A phenylalanine on a helix is the most distinctive residue of this site on a type III secretion system protein from Erwinia. Leucines, a methionine and arginines share its helix, and a strand lies alongside. The binder is a 74-residue helical minibinder. Nothing here was tested at the bench: structures and effects on binding are all model predictions.

Target sequence: MIRVDSQRAFLAAWLRGEACSWCDPVGHELRFYTQSGPTLQLLPAPFSSFRLREALMRRFLAPGRYEGCYLSATPEGAPLLMLQLTGSEVPQDAIGTLYSLADMA

Starting binder sequence: MSLKEKIGEKLIDTLLDTLAEEPNISEEKVEKIVDDVADAIIKEGSGEPKEKLLELVKEAADDIFKNIANVILK

In silico complex, binder last:
Amino acid sequence: MIRVDSQRAFLAAWLRGEACSWCDPVGHELRFYTQSGPTLQLLPAPFSSFRLREALMRRFLAPGRYEGCYLSATPEGAPLLMLQLTGSEVPQDAIGTLYSLADMA
Amino acid sequence: MSLKEKIGEKLIDTLLDTLAEEPNISEEKVEKIVDDVADAIIKEGSGEPKEKLLELVKEAADDIFKNIANVILK
Repeated sequence: MIRVDSQRAFLAAWLRGEACSWCDPVGHELRFYTQSGPTLQLLPAPFSSFRLREALMRRFLAPGRYEGCYLSATPEGAPLLMLQLTGSEVPQDAIGTLYSLADMA
Repeated sequence: MSLKEKIGEKLIDTLLDTLAEEPNISEEKVEKIVDDVADAIIKEGSGEPKEKLLELVKEAADDIFKNIANVILK
């Protein structure tokens, strides 16, 4: 997985189908990979205001808005938000969906 | 608070409490949680028949735990 230093480079690698990651200016990390189907992943920054309970409730109350989203954890126990991509998404909208679920947009 | 919100809140709170104690949640544990949540809501006076409430709680649990179990436990 290549680490890129701009959102533009992240989107370009995504459109090429290349596994890539980008850390936004706040410290939240986006990852794209295709190994088990195209997936967008958001890792909230350390010490962020992310609240797992509230994210789970947002997903439950708006299942259409967050269709394909699910929550995971790193091996170290840090929260991850995941979106299974269908391939028809506008990438900026997919990023916005994960940021909205995490209450970070 | 709507019935859907009450069901979701109780299921999510129970899931997070359970995951604090157990890294994996068995199907048997899910069934117990569904029964316990339905019973708690009946005790609070939901007005719904028990069979309808069990159906609603089961549907909500399938949505919440399946997506969470795939993510939090994997």

At the start, the binder's first helix lies against the target's Leu52, Arg53, Leu56, Met57, Phe60 and Leu61, while its third helix and the following loop also meet Phe60 and Leu56. All edits are to the binder, and each design is built on and compared with the current lead, initially this starting sequence.

Design 1 is E5N+L16M+K74R. In the current lead, Glu5 rests against target Met57 and Leu61, Leu16 covers target Leu52, Arg53 and Leu56, and Lys74 has no stable partner. The triple mutation is predicted to compromise affinity for the target. Asn5 only grazes its neighbours, Met16 keeps just Leu52, and Arg74 brushes target Pro75. Binder Glu9 trades its salt bridge with target Arg53 for contact with Met57. Thinner coverage of the target helix is a plausible cause.

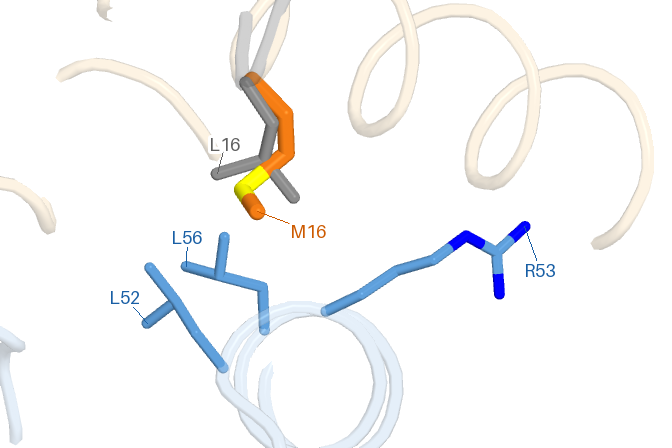
L16M beside target Leu52, Arg53 and Leu56, with the old side chain gray, the new one orange and target residues blue. Here and below, any dashes link polar atoms that lie close in one sampled model; the discussion ignores those that don't recur across predictions.

Design 2, I12L+L16K+I64M, changes Leu16 together with Ile12, which sits on target Arg53, Leu56 and Met57, and Ile64, which meets target Phe60 from the third helix. These edits greatly weaken predicted binding. Leu12 and Met64 keep the old contacts, but Lys16 holds none. A positive charge probably suits neither the target's leucines nor its Arg53, and a new salt bridge from binder Asp63 to target Arg59 does not compensate.

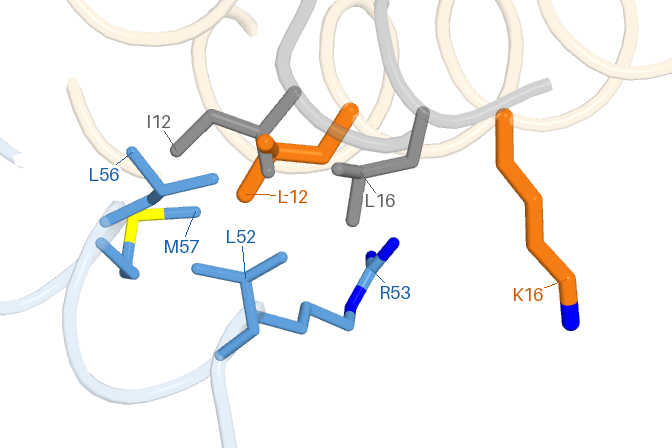
I12L and L16K with target Leu52, Arg53, Leu56 and Met57.

Design 3, E5D+L16F+K74R, revisits Glu5 on target Met57 and Leu61, Leu16 at the Leu52 end of that helix, and the free Lys74. In summary, the model gives a large setback. Phe16 reaches the same residues as leucine, Asp5 scarcely reaches its partners, and Arg74 finds none. Binder Val71 gains target Leu52, while the Glu9 salt bridge again disappears. The shorter acid may cost packing, or the rigid ring may fit poorly.

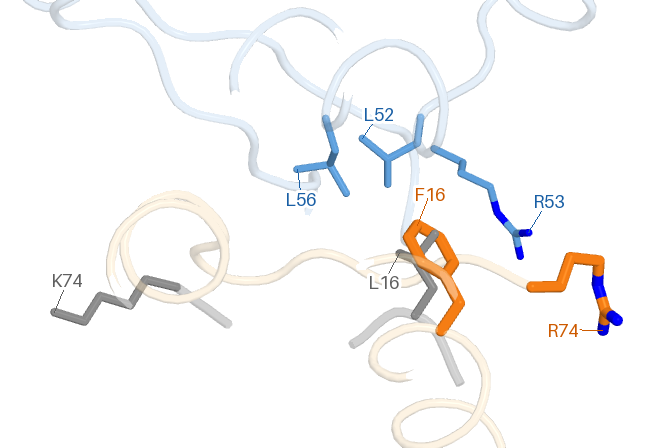
L16F and K74R, shown with target Leu52, Arg53 and Leu56.

Design 4 is K4L+N67Y+I68L. Lys4 lies across target Phe60 and Leu61, Asn67 at the end of the third helix skims target Arg59 and the strand from Cys69 to Leu71, and Ile68 touches target Leu56. The combined mutation sharply compromises predicted affinity. Leu4 loses Leu61, yet Tyr67 hydrogen-bonds to Arg59, lies against Tyr70 and pairs with the Leu71 backbone, and Leu68 adds Leu71. Apart from the loss at position 4, the contacts do not explain the result.

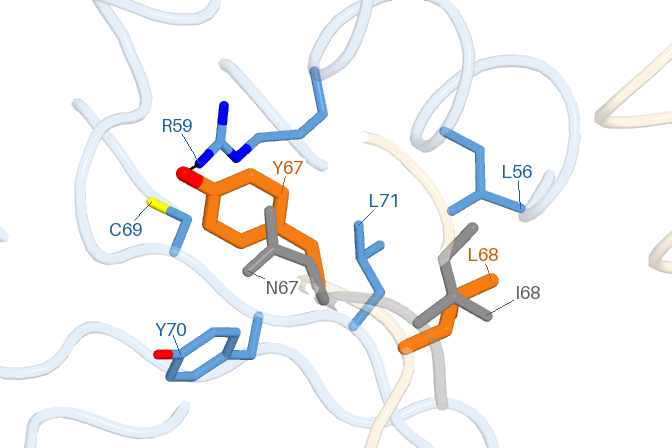
N67Y and I68L with target Leu56, Arg59, Cys69, Tyr70 and Leu71.

Design 5, K43A+K66S+A69K, alters residues in the second helix, third helix and terminal loop, none in lasting contact with the target. The edits strengthen predicted binding, and this design becomes the current lead. Ala43 and Ser66 remain off the interface. Lys69 lies against target Tyr70, and its backbone hydrogen-bonds to the backbone of target Leu71 and to Ser72. Anchoring the loop along the target strand is the likely benefit, although no edit is tested alone.

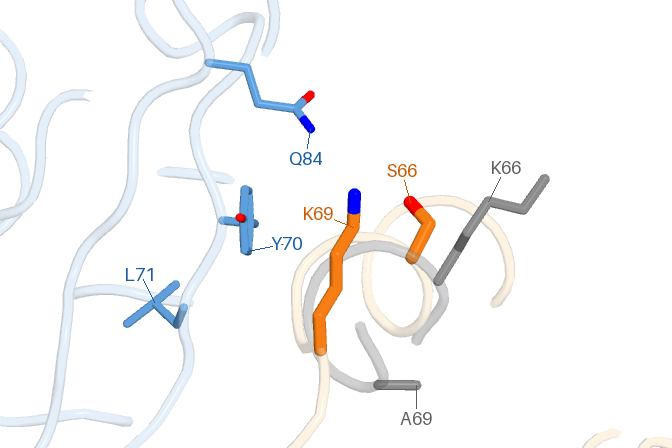
A69K and K66S, shown with target Tyr70, Leu71 and Gln84.

Design 6, K4I+I12R+V71M, replaces Lys4 over target Phe60 and Leu61, Ile12 at the middle of the target helix, and Val71, which grazes target Ser72 and Ala73. The predicted result is a severe setback. The model cannot place this binder with confidence, so its contacts are unknown. Arg12 is a reasonable suspect, since it would bring a charge into a largely nonpolar patch beside target Arg53.

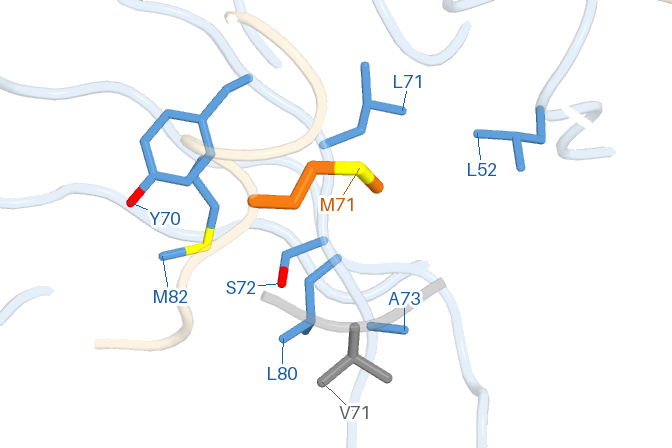
V71M laid onto the earlier design's pose, with target Leu52, Tyr70, Leu71, Ser72 and Ala73.

Design 7 is I12Y+D17E+I68Y. Ile12 and Ile68 both touch target Leu56, while Asp17 has no regular partner at this stage. The mutation is expected to compromise affinity severely. Again no reliable pose emerges. Two bulky aromatic rings converging on Leu56 could plausibly prevent the helices from seating.

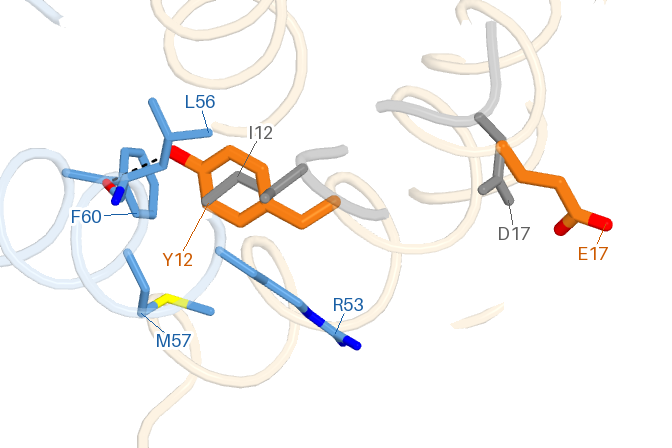
I12Y and D17E with target Arg53, Leu56, Met57 and Phe60.

Design 8, E5D+D63A+K69E, alters Glu5 on target Leu61, Asp63 at the fringe of target Phe60, and Lys69 on the target strand. These edits weaken modelled binding by a wide margin. Asp5 again makes only glancing contact, and Ala63 makes none. Glu69 keeps Tyr70 and the backbone pairing with Leu71 but loses the bond to Ser72. Both ends of the interface seem to loosen, and their contributions cannot be separated.

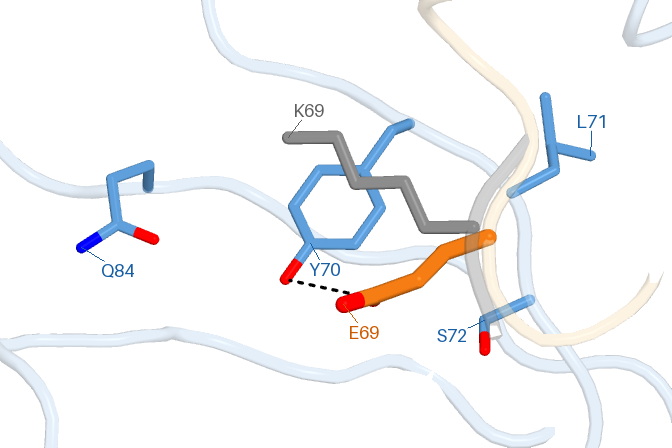
K69E with target Tyr70, Leu71, Ser72 and Gln84.

Design 9 is S2T+D62L+L73V. Ser2 and Asp62 are off the interface, and Leu73 in the terminal loop touches target Leu52. In summary, the predicted change is neutral, and the current lead stays. None of the new residues engages the target. Losing Leu52 at no evident cost suggests that this contact from position 73 is peripheral.

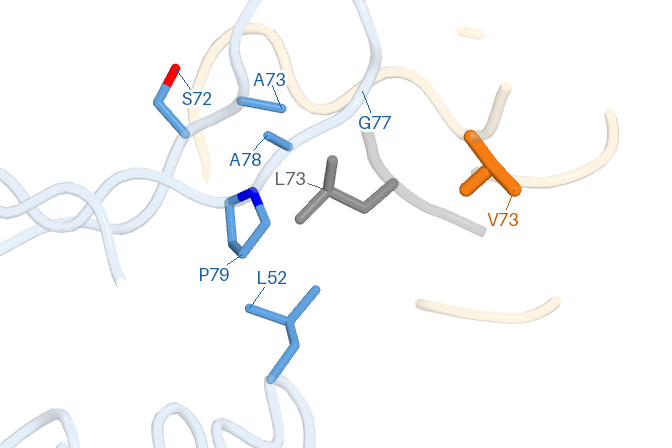
L73V with target Leu52, Ser72, Ala73 and Gly77.

Design 10, F65L+I68M+I72Q, changes Ile68 on target Leu56, along with Phe65 and Ile72, which have no persistent target contact. The mutation boosts predicted affinity, and all three edits pass into the current lead. Met68 stays on Leu56, Leu65 remains off the interface, and Gln72 brushes target Ala73 and Gly77. Binder Lys4 gains a hydrogen bond to the backbone of target Phe60. Flexible methionine may let the binder settle better, but the contacts change little and the cause is uncertain.

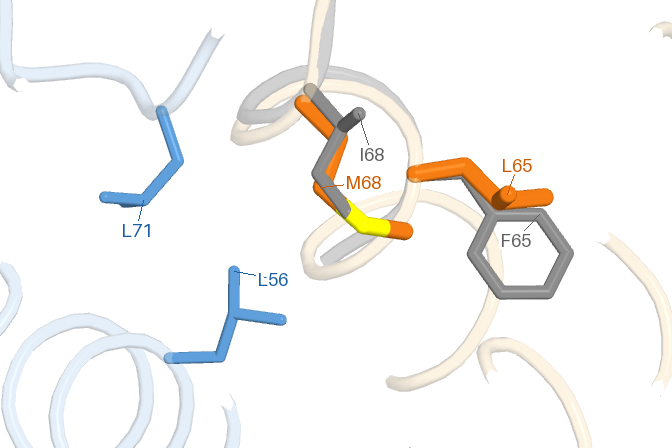
I68M and F65L, shown with target Leu56 and Leu71.

Design 11 is E9L+L16A+L73A. Glu9 now only skims target Met57, Leu16 still spans target Leu52, Arg53 and Leu56, and Leu73 touches Leu52. The edits weaken computed binding. Leu9 settles on Met57, but Ala16 merely grazes Arg53, Ala73 loses contact, and the Lys4 hydrogen bond goes. Because shortening position 73 was tolerated earlier, the missing bulk at 16 is the likelier cause.

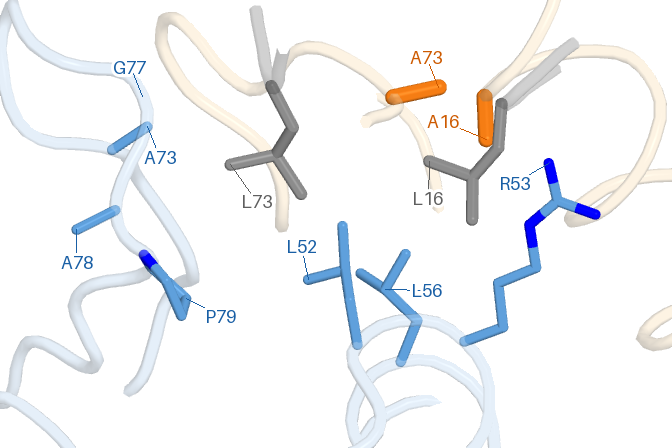
L16A and L73A with target Leu52, Arg53, Leu56 and Ala73.

Design 12 is D17K+K58R+K74Q. In the current lead, Asp17 forms a salt bridge with target Arg53, Lys58 is away from the interface, and Lys74 rests on target Glu76. The predicted outcome is neutral, and the edits are not kept. None of the replacements holds a target contact. These charged contacts at the rim probably contribute little, as is common where water competes for them.

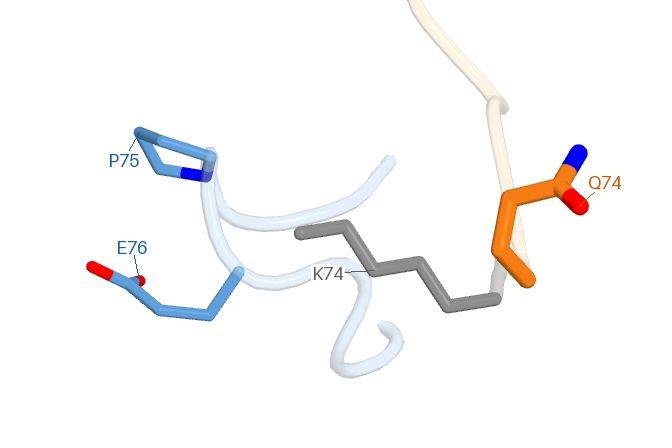
K74Q with target Pro75 and Glu76.

Design 13, A60V+K69F+V71M, enlarges binder Ala60, which faces target Phe60, and replaces Lys69 and Val71, which lie on target Tyr70 and Ser72 respectively. The mutation heavily compromises modelled affinity. Val60 still meets Phe60, Phe69 keeps the backbone bonds but leaves Tyr70, and Met71 adds target Leu52. Binder Lys4 loses its hydrogen bond and target Leu61, and Glu5 loses target Met57. Branched valine may crowd Phe60 and displace the start of the first helix.

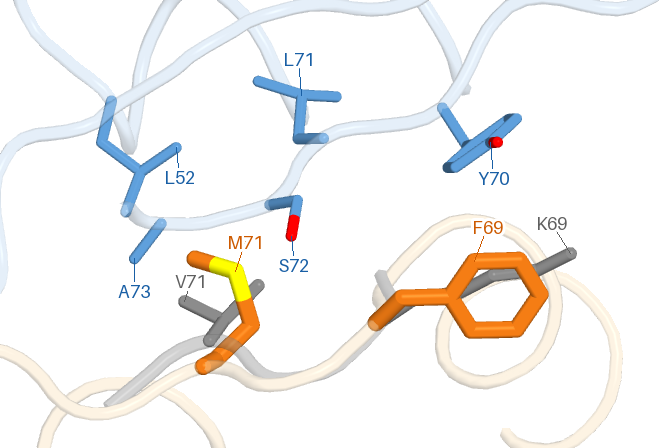
K69F and V71M with target Leu52, Tyr70, Leu71, Ser72 and Ala73.

Design 14, E5S+I12A+V71Y, replaces Glu5 on target Met57 and Leu61, Ile12 on target Arg53, Leu56 and Met57, and Val71 on target Ser72. Predicted binding weakens drastically. The binder's position is left uncertain. Smaller residues at 5 and 12 would strip away much of the first helix's contact surface, though a clash from Tyr71 is also possible.

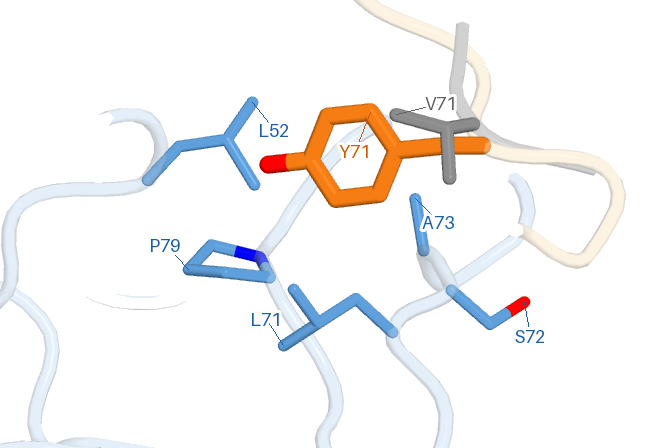
V71Y with target Leu52, Leu71, Ser72, Ala73 and Pro79.

Design 15, D17S+M68I+K69S, removes the acid paired with target Arg53, restores isoleucine over target Leu56, and shortens Lys69 on the target strand. In summary, the prediction is a setback. Ser17 loses the salt bridge, while Ile68 and Ser69 keep their predecessors' contacts. Since design 12 tolerated losing that bridge, a subtler advantage of methionine at 68 or lysine at 69 seems likely.

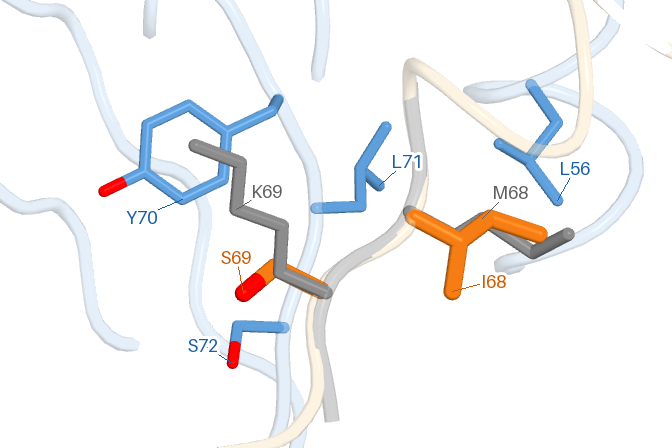
K69S and M68I with target Leu56, Tyr70, Leu71 and Ser72.

Design 16 is G8A+L16A+K69S. Gly8 passes close to target Met57 and Phe60, Leu16 covers target Leu52, Arg53 and Leu56, and Lys69 holds the strand. The mutation is predicted to compromise affinity greatly. No dependable pose is found. L16A and K69S each appeared in a milder setback, so their costs may add, or the methyl group at position 8 may obstruct close helix packing.

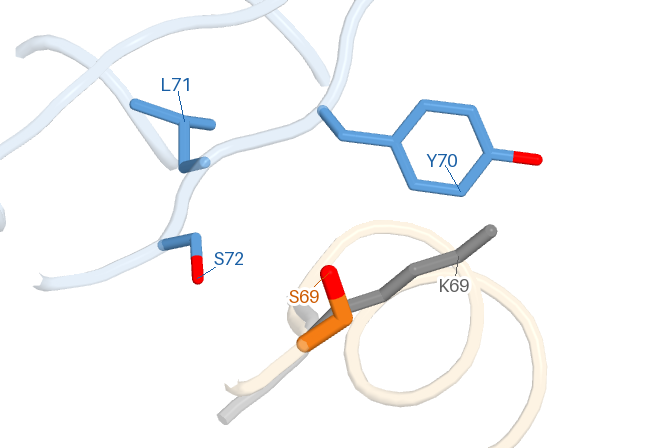
K69S with target Tyr70, Leu71 and Ser72.

The best design overall is design 10, which carries K43A+F65L+K66S+I68M+A69K+I72Q. It has a confidently modelled interface and is predicted to bind far better than the starting binder.

Final binder sequence: MSLKEKIGEKLIDTLLDTLAEEPNISEEKVEKIVDDVADAIIAEGSGEPKEKLLELVKEAADDILSNMKNVQLK

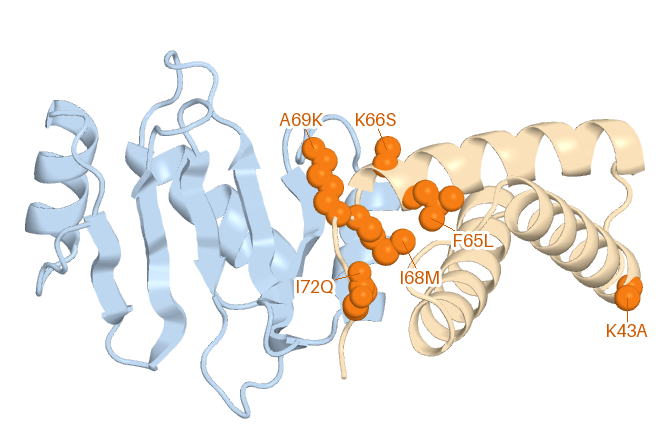
The final complex, with the target pale blue, the binder pale orange and side chains that differ from the start as orange spheres.

The predictions favor a binder that covers the target helix with closely fitted side chains and also pairs with the neighbouring strand. Binder Ile12 and Leu16 supply medium-sized aliphatic groups for target Leu52, Arg53, Leu56 and Met57. Lys4 and Glu5 have the length to reach target Met57, Phe60 and Leu61. Around target Phe60, the models prefer binder Gly8 and Ala60 kept small, with Ile64 alongside, and binder Asp13 supplies a countercharge for target Arg53. In the terminal loop, they favor Met68 on target Leu56 and Lys69 on target Tyr70, with the backbone at 67 and 69 bonded to target Leu71.

Although edits were always made in groups, the predictions argue against charged, aromatic or very small residues at binder positions 12 and 16, shorter side chains at 4 and 5, and added bulk at 8, 60 or 71. The rim contacts from positions 17, 73 and 74 appear more open to change.